# Mutations at a minibinder's interface with a Eubacteriales peptidase S24/S26A/S26B/S26C domain-containing protein

Target sequence: MSKKVLQKPGIETPSKSINLQAMYPVIREVLDNGGTFTLTITGQSMYPFILGNRDRVTLSAVPAKLRKNDLPLYIRTNGQFVLHRVVKVCKDGTYTCCGDHQWALEPGLHHEQMVGLATVYVRKGRTLTNKNLLYRIYRTVWTWVIPLRRYFFALDSRLRRLFGKKK

Starting minibinder, 71 residues: SPYVRENNNLRLNYAQAVALFMRRMGLTADDVRRMSDAEFDRRYADHLLRIIREHRRRGGGPVHLSVPAHQ

Modelled complex:
Amino acid sequence: MSKKVLQKPGIETPSKSINLQAMYPVIREVLDNGGTFTLTITGQSMYPFILGNRDRVTLSAVPAKLRKNDLPLYIRTNGQFVLHRVVKVCKDGTYTCCGDHQWALEPGLHHEQMVGLATVYVRKGRTLTNKNLLYRIYRTVWTWVIPLRRYFFALDSRLRRLFGKKK
Amino acid sequence: SPYVRENNNLRLNYAQAVALFMRRMGLTADDVRRMSDAEFDRRYADHLLRIIREHRRRGGGPVHLSVPAHQ
């Protein structure tokens, strides 16, 4: 959710991010009729693919079935909007998702919770789509190494702490 | 204009449409500051829905809604 994109008129910029809950009927109307919804991502859960507060994502209609490595916007049962990667399509028709910066799996997601599918990305001024070869390689490899992510992030944390101690 | 038509499509810039919304609803800056975030968001969402539905009722094509990056 972008916190710095929308402001109320007559109030100091920026006043607030877009309220996805309030905008849900608008988003559904747009996507269900072949349109798109584009926003700046504010969270860090899709790092290193998406850098929060910089990169933009374009959502399109959800296809009849999501595939492994798709990046949907979905609603959790608590009402929270989440943009995380499908890492497994289960035989019972549910999806398991995980953010690219995480290693904890979120199972039991139903297709009815899906709001949109990310199809276009703008990163560092460059545009890519889901057909980009390097992106397809990245998301395949990164999903494969989920069991190892905790060690990679733990090592990174140790290096930052060690580096900060000497400073 | 916050509403740009391209090849029978409608492009909506969320932030830029706010000024037009306030004008049409007769809202001042003070009115908006006193209004709760929830009420403002609801009324603005309703406003956008009406625009999108009118566009489609007139035979318009897909709508491309964007929330622009900060200035």

All structures were computed, as was each verdict on whether a mutation strengthened, weakened or maintained binding; nothing was measured.

## Helices 1 and 2

The first mutant combined R33→D in binder helix 2, where the arginine grazed target G10, with M35→R at a loop position lacking steady target contact. It ranked level with the starting design, which remained the baseline. The pose shifted, but neither new side chain engaged the target, probably explaining why the charge changes mattered little.

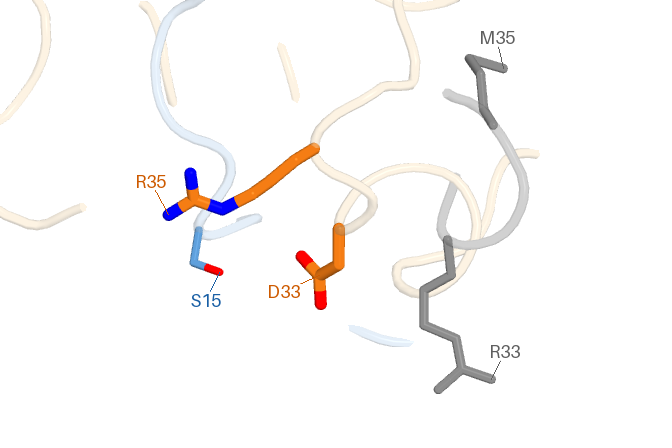
R33→D and M35→R near target S15, with the old binder overlaid on the new pose, old side chains in gray, new ones in orange and target residues in blue. These views use one predicted model apiece and draw its polar contacts as dashes; the text counts only contacts that most of the models share.

Y14→H replaced a helix 1 tyrosine that lay against target I18 and M23. The mutant ranked better and became the baseline. Histidine kept the I18 contact and hydrogen-bonded to the backbone of target K16. In the shifted pose, binder F40 and D41 also reached I18, so the gain may reflect a better seating of helix 3 as well as the new bond.

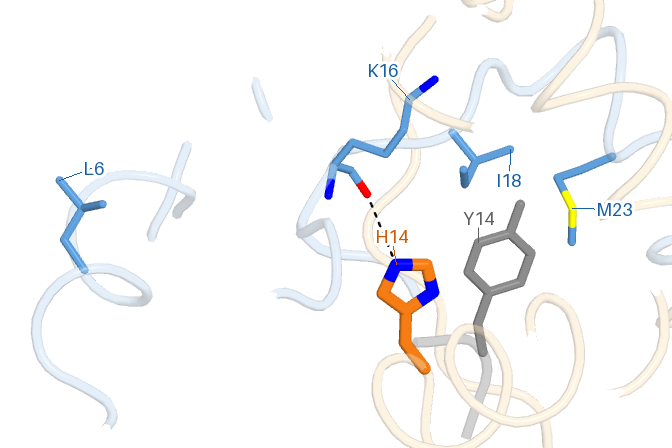
Y14→H with target K16, I18 and M23.

## Helix 3 and the paired strand

A45→P altered a helix 3 alanine touching target M23. It came with V67→F in strand 2, where valine rested on target I18 and F37 and formed a backbone hydrogen bond with T38. The pair ranked far lower and was dropped. No reliable binding arrangement emerged. Proline could have disrupted the helix, or phenylalanine could have crowded the strand pairing.

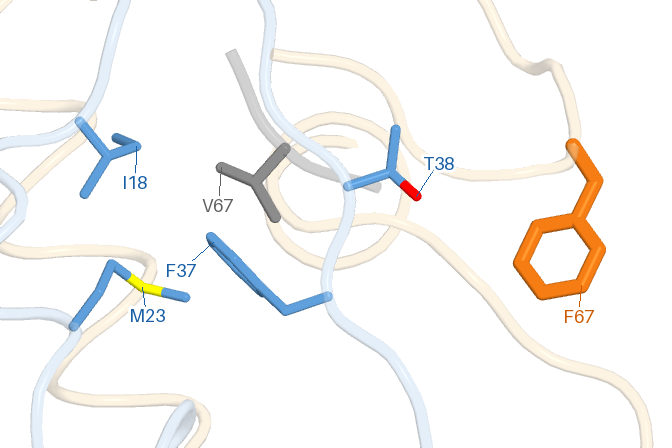
V67→F overlaid on the earlier design's pose, with target I18, M23, F37 and T38.

S66→N replaced a strand 2 serine hydrogen-bonded to target R56, and A69→M a loop alanine touching target L20. This mutant ranked worse and was not kept. Asparagine met target T38 instead, while methionine turned toward I18, M23 and F37. Binder V67 lost its contact with F37, suggesting that methionine competed for the same surface, although neither mutation was tested alone.

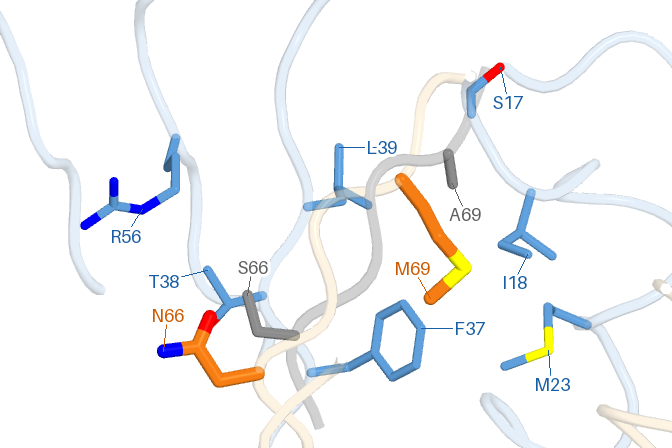
A69→M and S66→N with target I18, M23, F37, T38 and R56.

Within helix 3, D37→E lengthened the salt-bridge partner of target K16, and L49→M changed a residue lying across target P25, V26 and E29. The ranking held steady, leaving the baseline in place. Both new residues retained their predecessors' partners, as might be expected when charge and hydrophobicity are conserved.

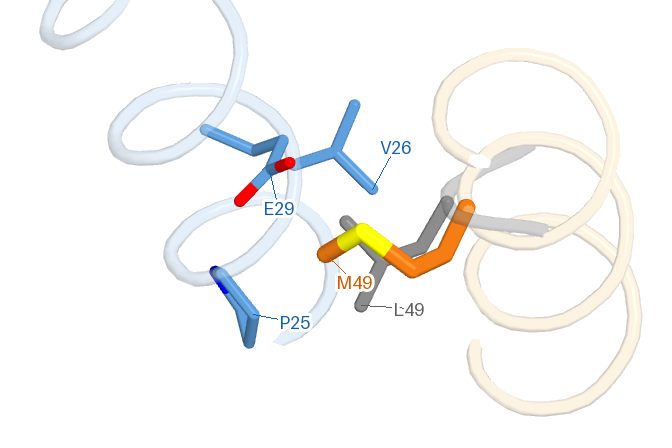
L49→M with target P25, V26 and E29.

A45→E revisited the alanine against target M23, while S66→T modified the serine bonded to target R56. The result ranked far worse and was discarded. Glutamate lay against target P25 and V26, threonine touched T38, and the binder shifted so that its F40 and D41 left I18. A carboxylate on this nonpolar surface is a plausible cause, though threonine may have contributed.

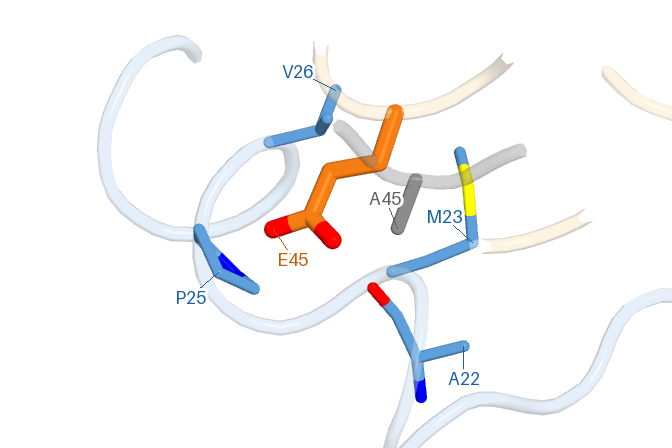
A45→E with target A22, M23, P25 and V26.

A38→R, at a helix 3 position with no steady target contact, accompanied S66→A, which removed the hydroxyl bonded to target R56. The mutant ranked on a par with the baseline and was not adopted. Arginine found no lasting partner, and alanine rested on target T38. The serine's hydrogen bond appeared dispensable.

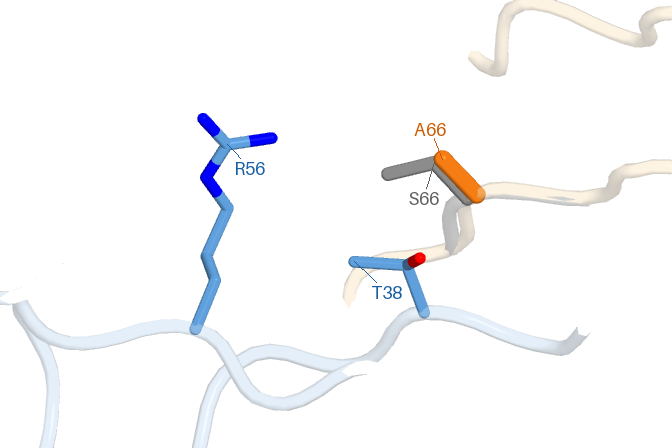
S66→A with target T38 and R56.

## The loops flanking strand 2

P62→K and P68→D replaced the prolines on either side of the strand. Binder P62 touched target G34, while P68 lay against target S17 and made backbone hydrogen bonds with S17 and I18. Together the mutations ranked higher, and both entered the baseline. Lysine stayed on G34; aspartate kept the I18 backbone bond and formed a salt bridge with target R56. Binder Y44 and V67 also gained contact with target M23. The charge pair and added packing may explain the gain, but the two mutations were not separated.

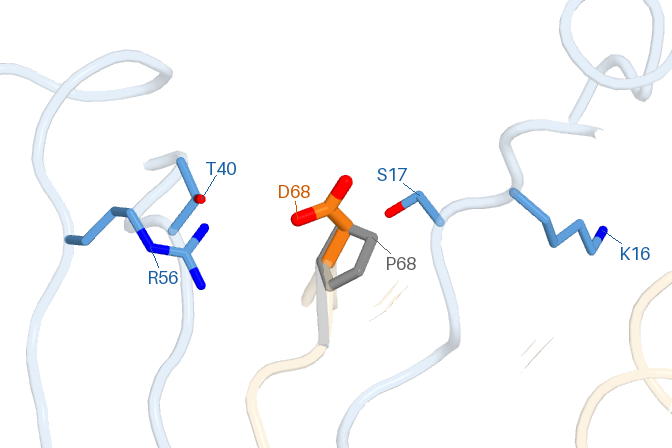
P68→D with target K16, S17, T40 and R56.

## Side chains facing target K16 to F37

A29→K changed a helix 2 residue with no steady target contact, and Y44→E a helix 3 ring resting on target I18 and M23. This combination ranked far below the baseline and was set aside. Neither new residue held the target. As the pose moved, binder F40 and D41 lost I18, and binder D37 lost its salt bridge to K16. Exchanging an aromatic ring for a charge beside hydrophobic residues was the likelier cause.

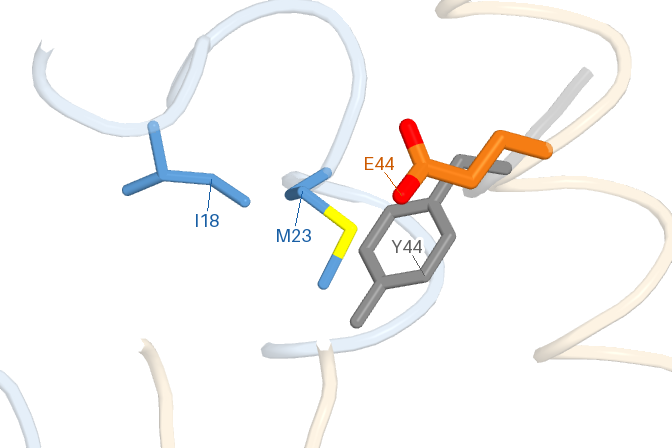
Y44→E with target I18 and M23.

H14→Y restored the original helix 1 residue where histidine touched target I18 and bonded to the K16 backbone. Alongside it, L65→V shortened a strand residue that lay on target F37 and paired with the T36 and T38 backbone. The ranking was essentially unchanged, so the baseline stood. Both replacements kept these interactions. Tyrosine could thus reach the K16 backbone too, suggesting that histidine's earlier advantage depended on its surroundings.

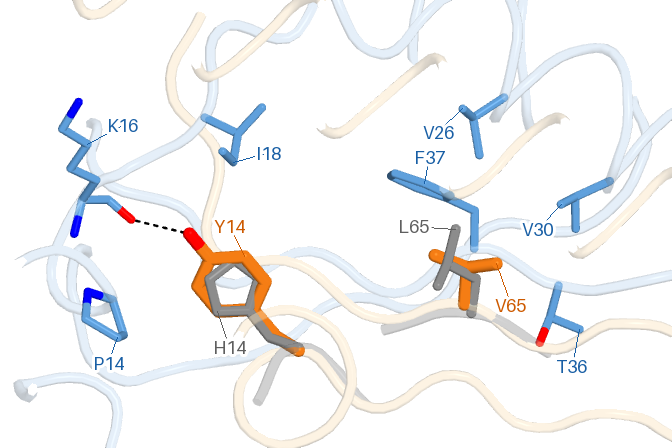
L65→V and H14→Y with target K16, I18, T36 and F37.

D37→E again lengthened the binder's salt-bridge partner for target K16, now with L65→F at the strand position over target F37. This mutant ranked about the same and was not retained. In a shifted pose, glutamate only brushed K16, while phenylalanine preserved the strand pairing and added contact with target M23. Position 65 seemed to accept hydrophobic residues of varied size, perhaps because its hydrogen bonds came from the backbone.

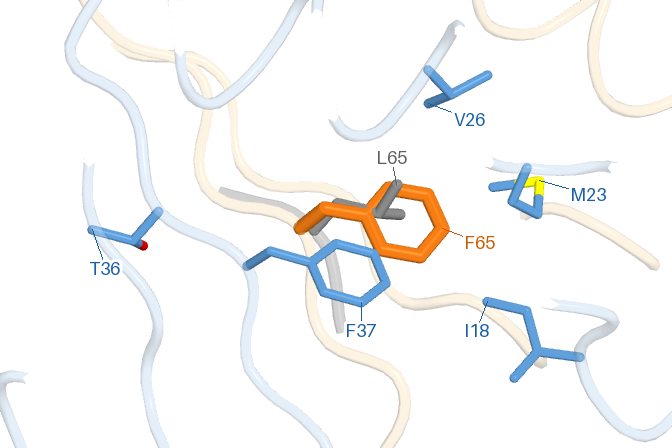
L65→F with target M23, T36 and F37.

S66→A was next made alone, removing the binder hydroxyl that bonded to target R56. It ranked neither higher nor lower, and the baseline kept its serine. Alanine again settled on target T38, more direct evidence that this hydrogen bond added little to predicted binding.

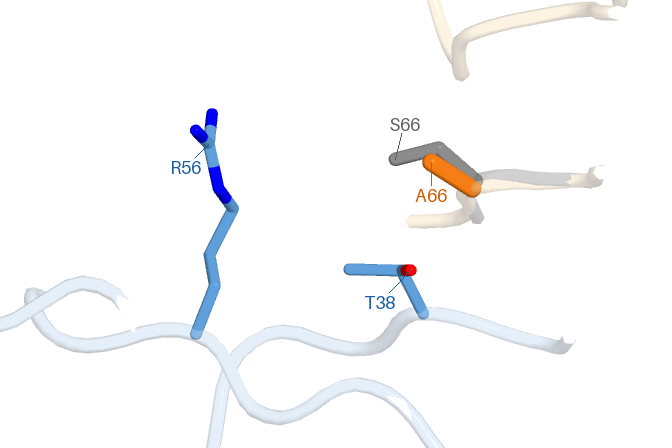
S66→A with target T38 and R56.

## Helix 3 along the target's loop and helix

D37→Q neutralized the binder residue salt-bridged to target K16, and Y44→F removed the hydroxyl from the ring on target I18 and M23. The mutant ranked better, and both mutations were carried forward. Glutamine hydrogen-bonded to the backbone of target S17, and phenylalanine remained on I18. Binder V18 reached target P14, while binder V32 and M35 formed backbone hydrogen bonds to K16. A closer hold on this target loop may have outweighed the lost salt bridge, though neither mutation can be credited alone.

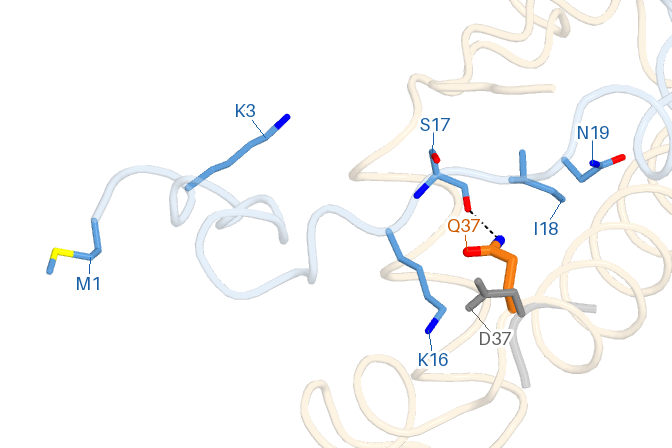
D37→Q with target K16, S17, I18 and N19.

D41→F replaced an aspartate that bonded to the target N19 backbone and touched N19 and A22, while F44→W enlarged the ring on target I18. The pair ranked far worse and was not kept. F41 spread over target P14, I18, N19 and M23, and W44 touched M23. However, the pose shifted, the N19 bond disappeared, and binder H14 lost its bond to K16. The added bulk probably displaced the binder from its fit against the loop.

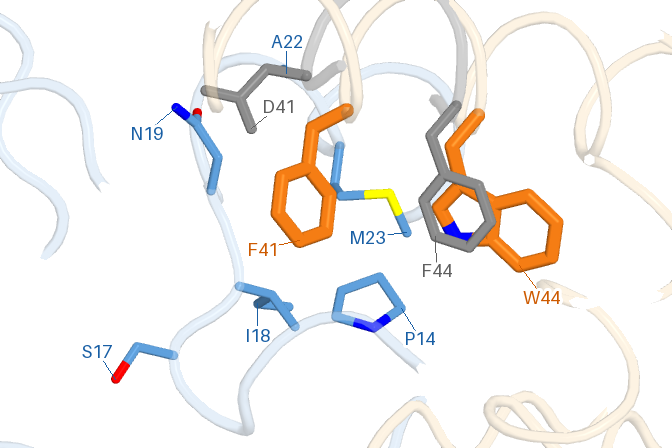
D41→F and F44→W with target P14, I18, N19 and M23, the old binder overlaid on the new pose.

Q37→L removed the amide bonded to the target S17 backbone, and F44→I the ring on target I18. Ranking far lower, this mutant left the baseline intact. Neither aliphatic residue made steady contact, and in the altered pose the binder's H14 lost its K16 bond while its V18 and V32 left target P14. Leucine cannot form glutamine's side-chain bond, and isoleucine may have lacked the ring's reach; either could have loosened the loop.

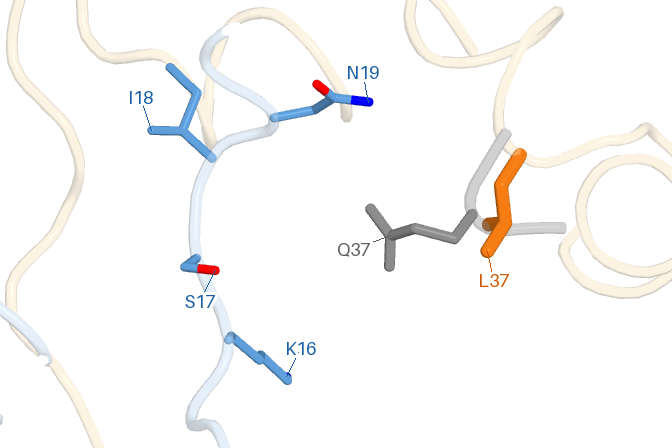
Q37→L with target K16, S17, I18 and N19.

L48→Y was made alone, at a helix 3 leucine touching target M23 and V26. There was no appreciable change in rank, and leucine was retained. Tyrosine kept only V26, but binder F44 picked up M23, a redistribution that may have offset the loss.

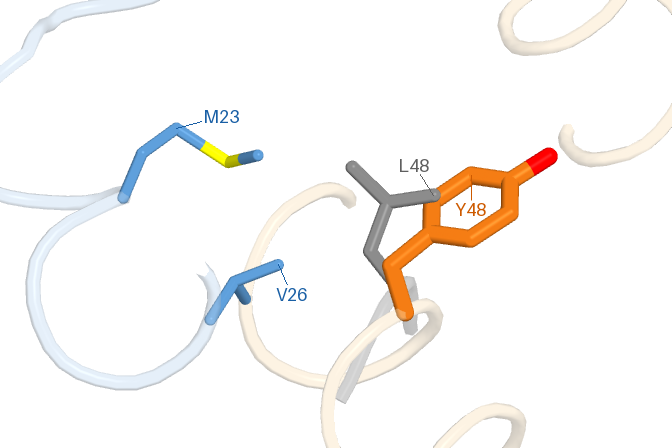
L48→Y with target M23 and V26.

## Helix 1 and the C-terminal loop

A15→T changed a helix 1 alanine that grazed target T13, and A69→W the loop alanine on target L20. The mutant ranked alongside the baseline and did not replace it. Threonine settled against T13, while tryptophan covered target L20, L39 and T42 and hydrogen-bonded to the T40 backbone. Binder H70 lost a bond to target I18 and binder Q71 left target F81, possibly cancelling those gains. Unlike the earlier methionine, tryptophan stayed with L20, so size alone seemed not to decide the result at position 69.

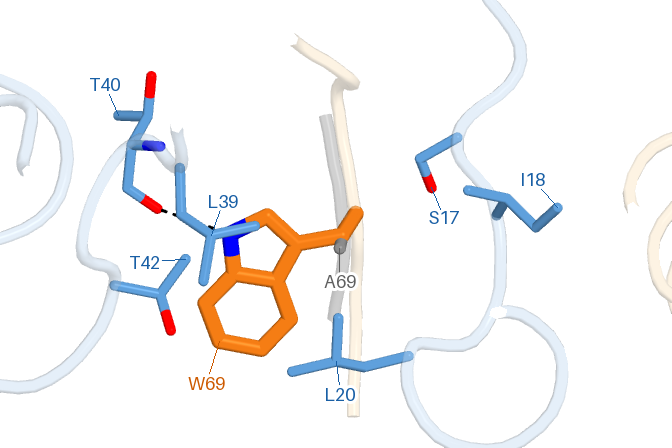
A15→T and A69→W are the mutations here, with only A69→W shown, beside target L20, L39, T40 and T42.

## The overall design and the target's preferences

The best design carried Y14→H, D37→Q, Y44→F, P62→K and P68→D. It ranked far higher than the start, and its interface was predicted with confidence.

Its sequence: SPYVRENNNLRLNHAQAVALFMRRMGLTADDVRRMSQAEFDRRFADHLLRIIREHRRRGGGKVHLSVDAHQ

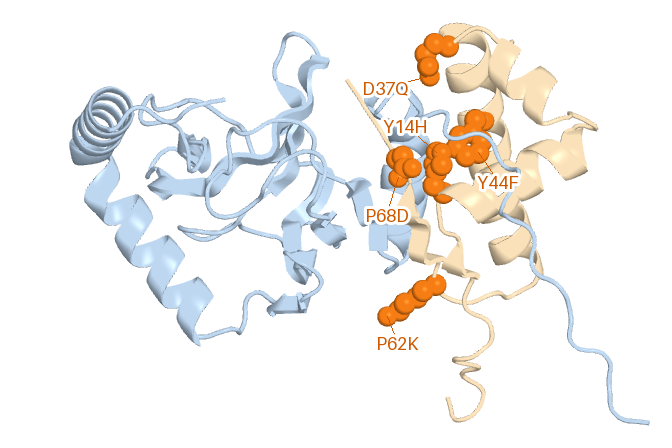
The whole final complex, with the target in pale blue, the binder in pale orange and side chains that differ from the start as orange spheres.

The predictions favor a binder that grips the target's P14–N19 loop through backbone hydrogen bonds. Binder H14, Q37 and D41 supplied polar side chains for the backbones of K16, S17 and N19, respectively, while binder F40 and F44 covered I18. Position 44 did best with phenylalanine or tyrosine, and position 37 with a polar residue, which did not need a charge.

Along the target helix, the models favor a small residue at binder position 45 and largely hydrophobic ones at 48 and 49, facing M23, P25 and V26. Binder R53 and R56 formed salt bridges with target E29, although neither was mutated.

Binder V63, L65 and V67 paired with the backbone of target T36 and T38 and presented hydrophobic side chains to V30, F37 and M23. Position 65 tolerated valine or phenylalanine, and position 66 serine or alanine. Lysine at 62 and aspartate at 68 were favored together, though the salt bridge from D68 to target R56 was absent from the final model.

The predictions argue against proline or glutamate at binder position 45; glutamate, isoleucine or tryptophan at 44; leucine at 37; and phenylalanine at 41 or 67. More tentatively, they disfavor asparagine or threonine at 66 and methionine at 69. Each appeared only in double mutants, so individual blame remains uncertain. Extra contact from a larger side chain did not by itself improve predicted binding, and the mutants that ranked far lower usually loosened their hold on the target loop around I18.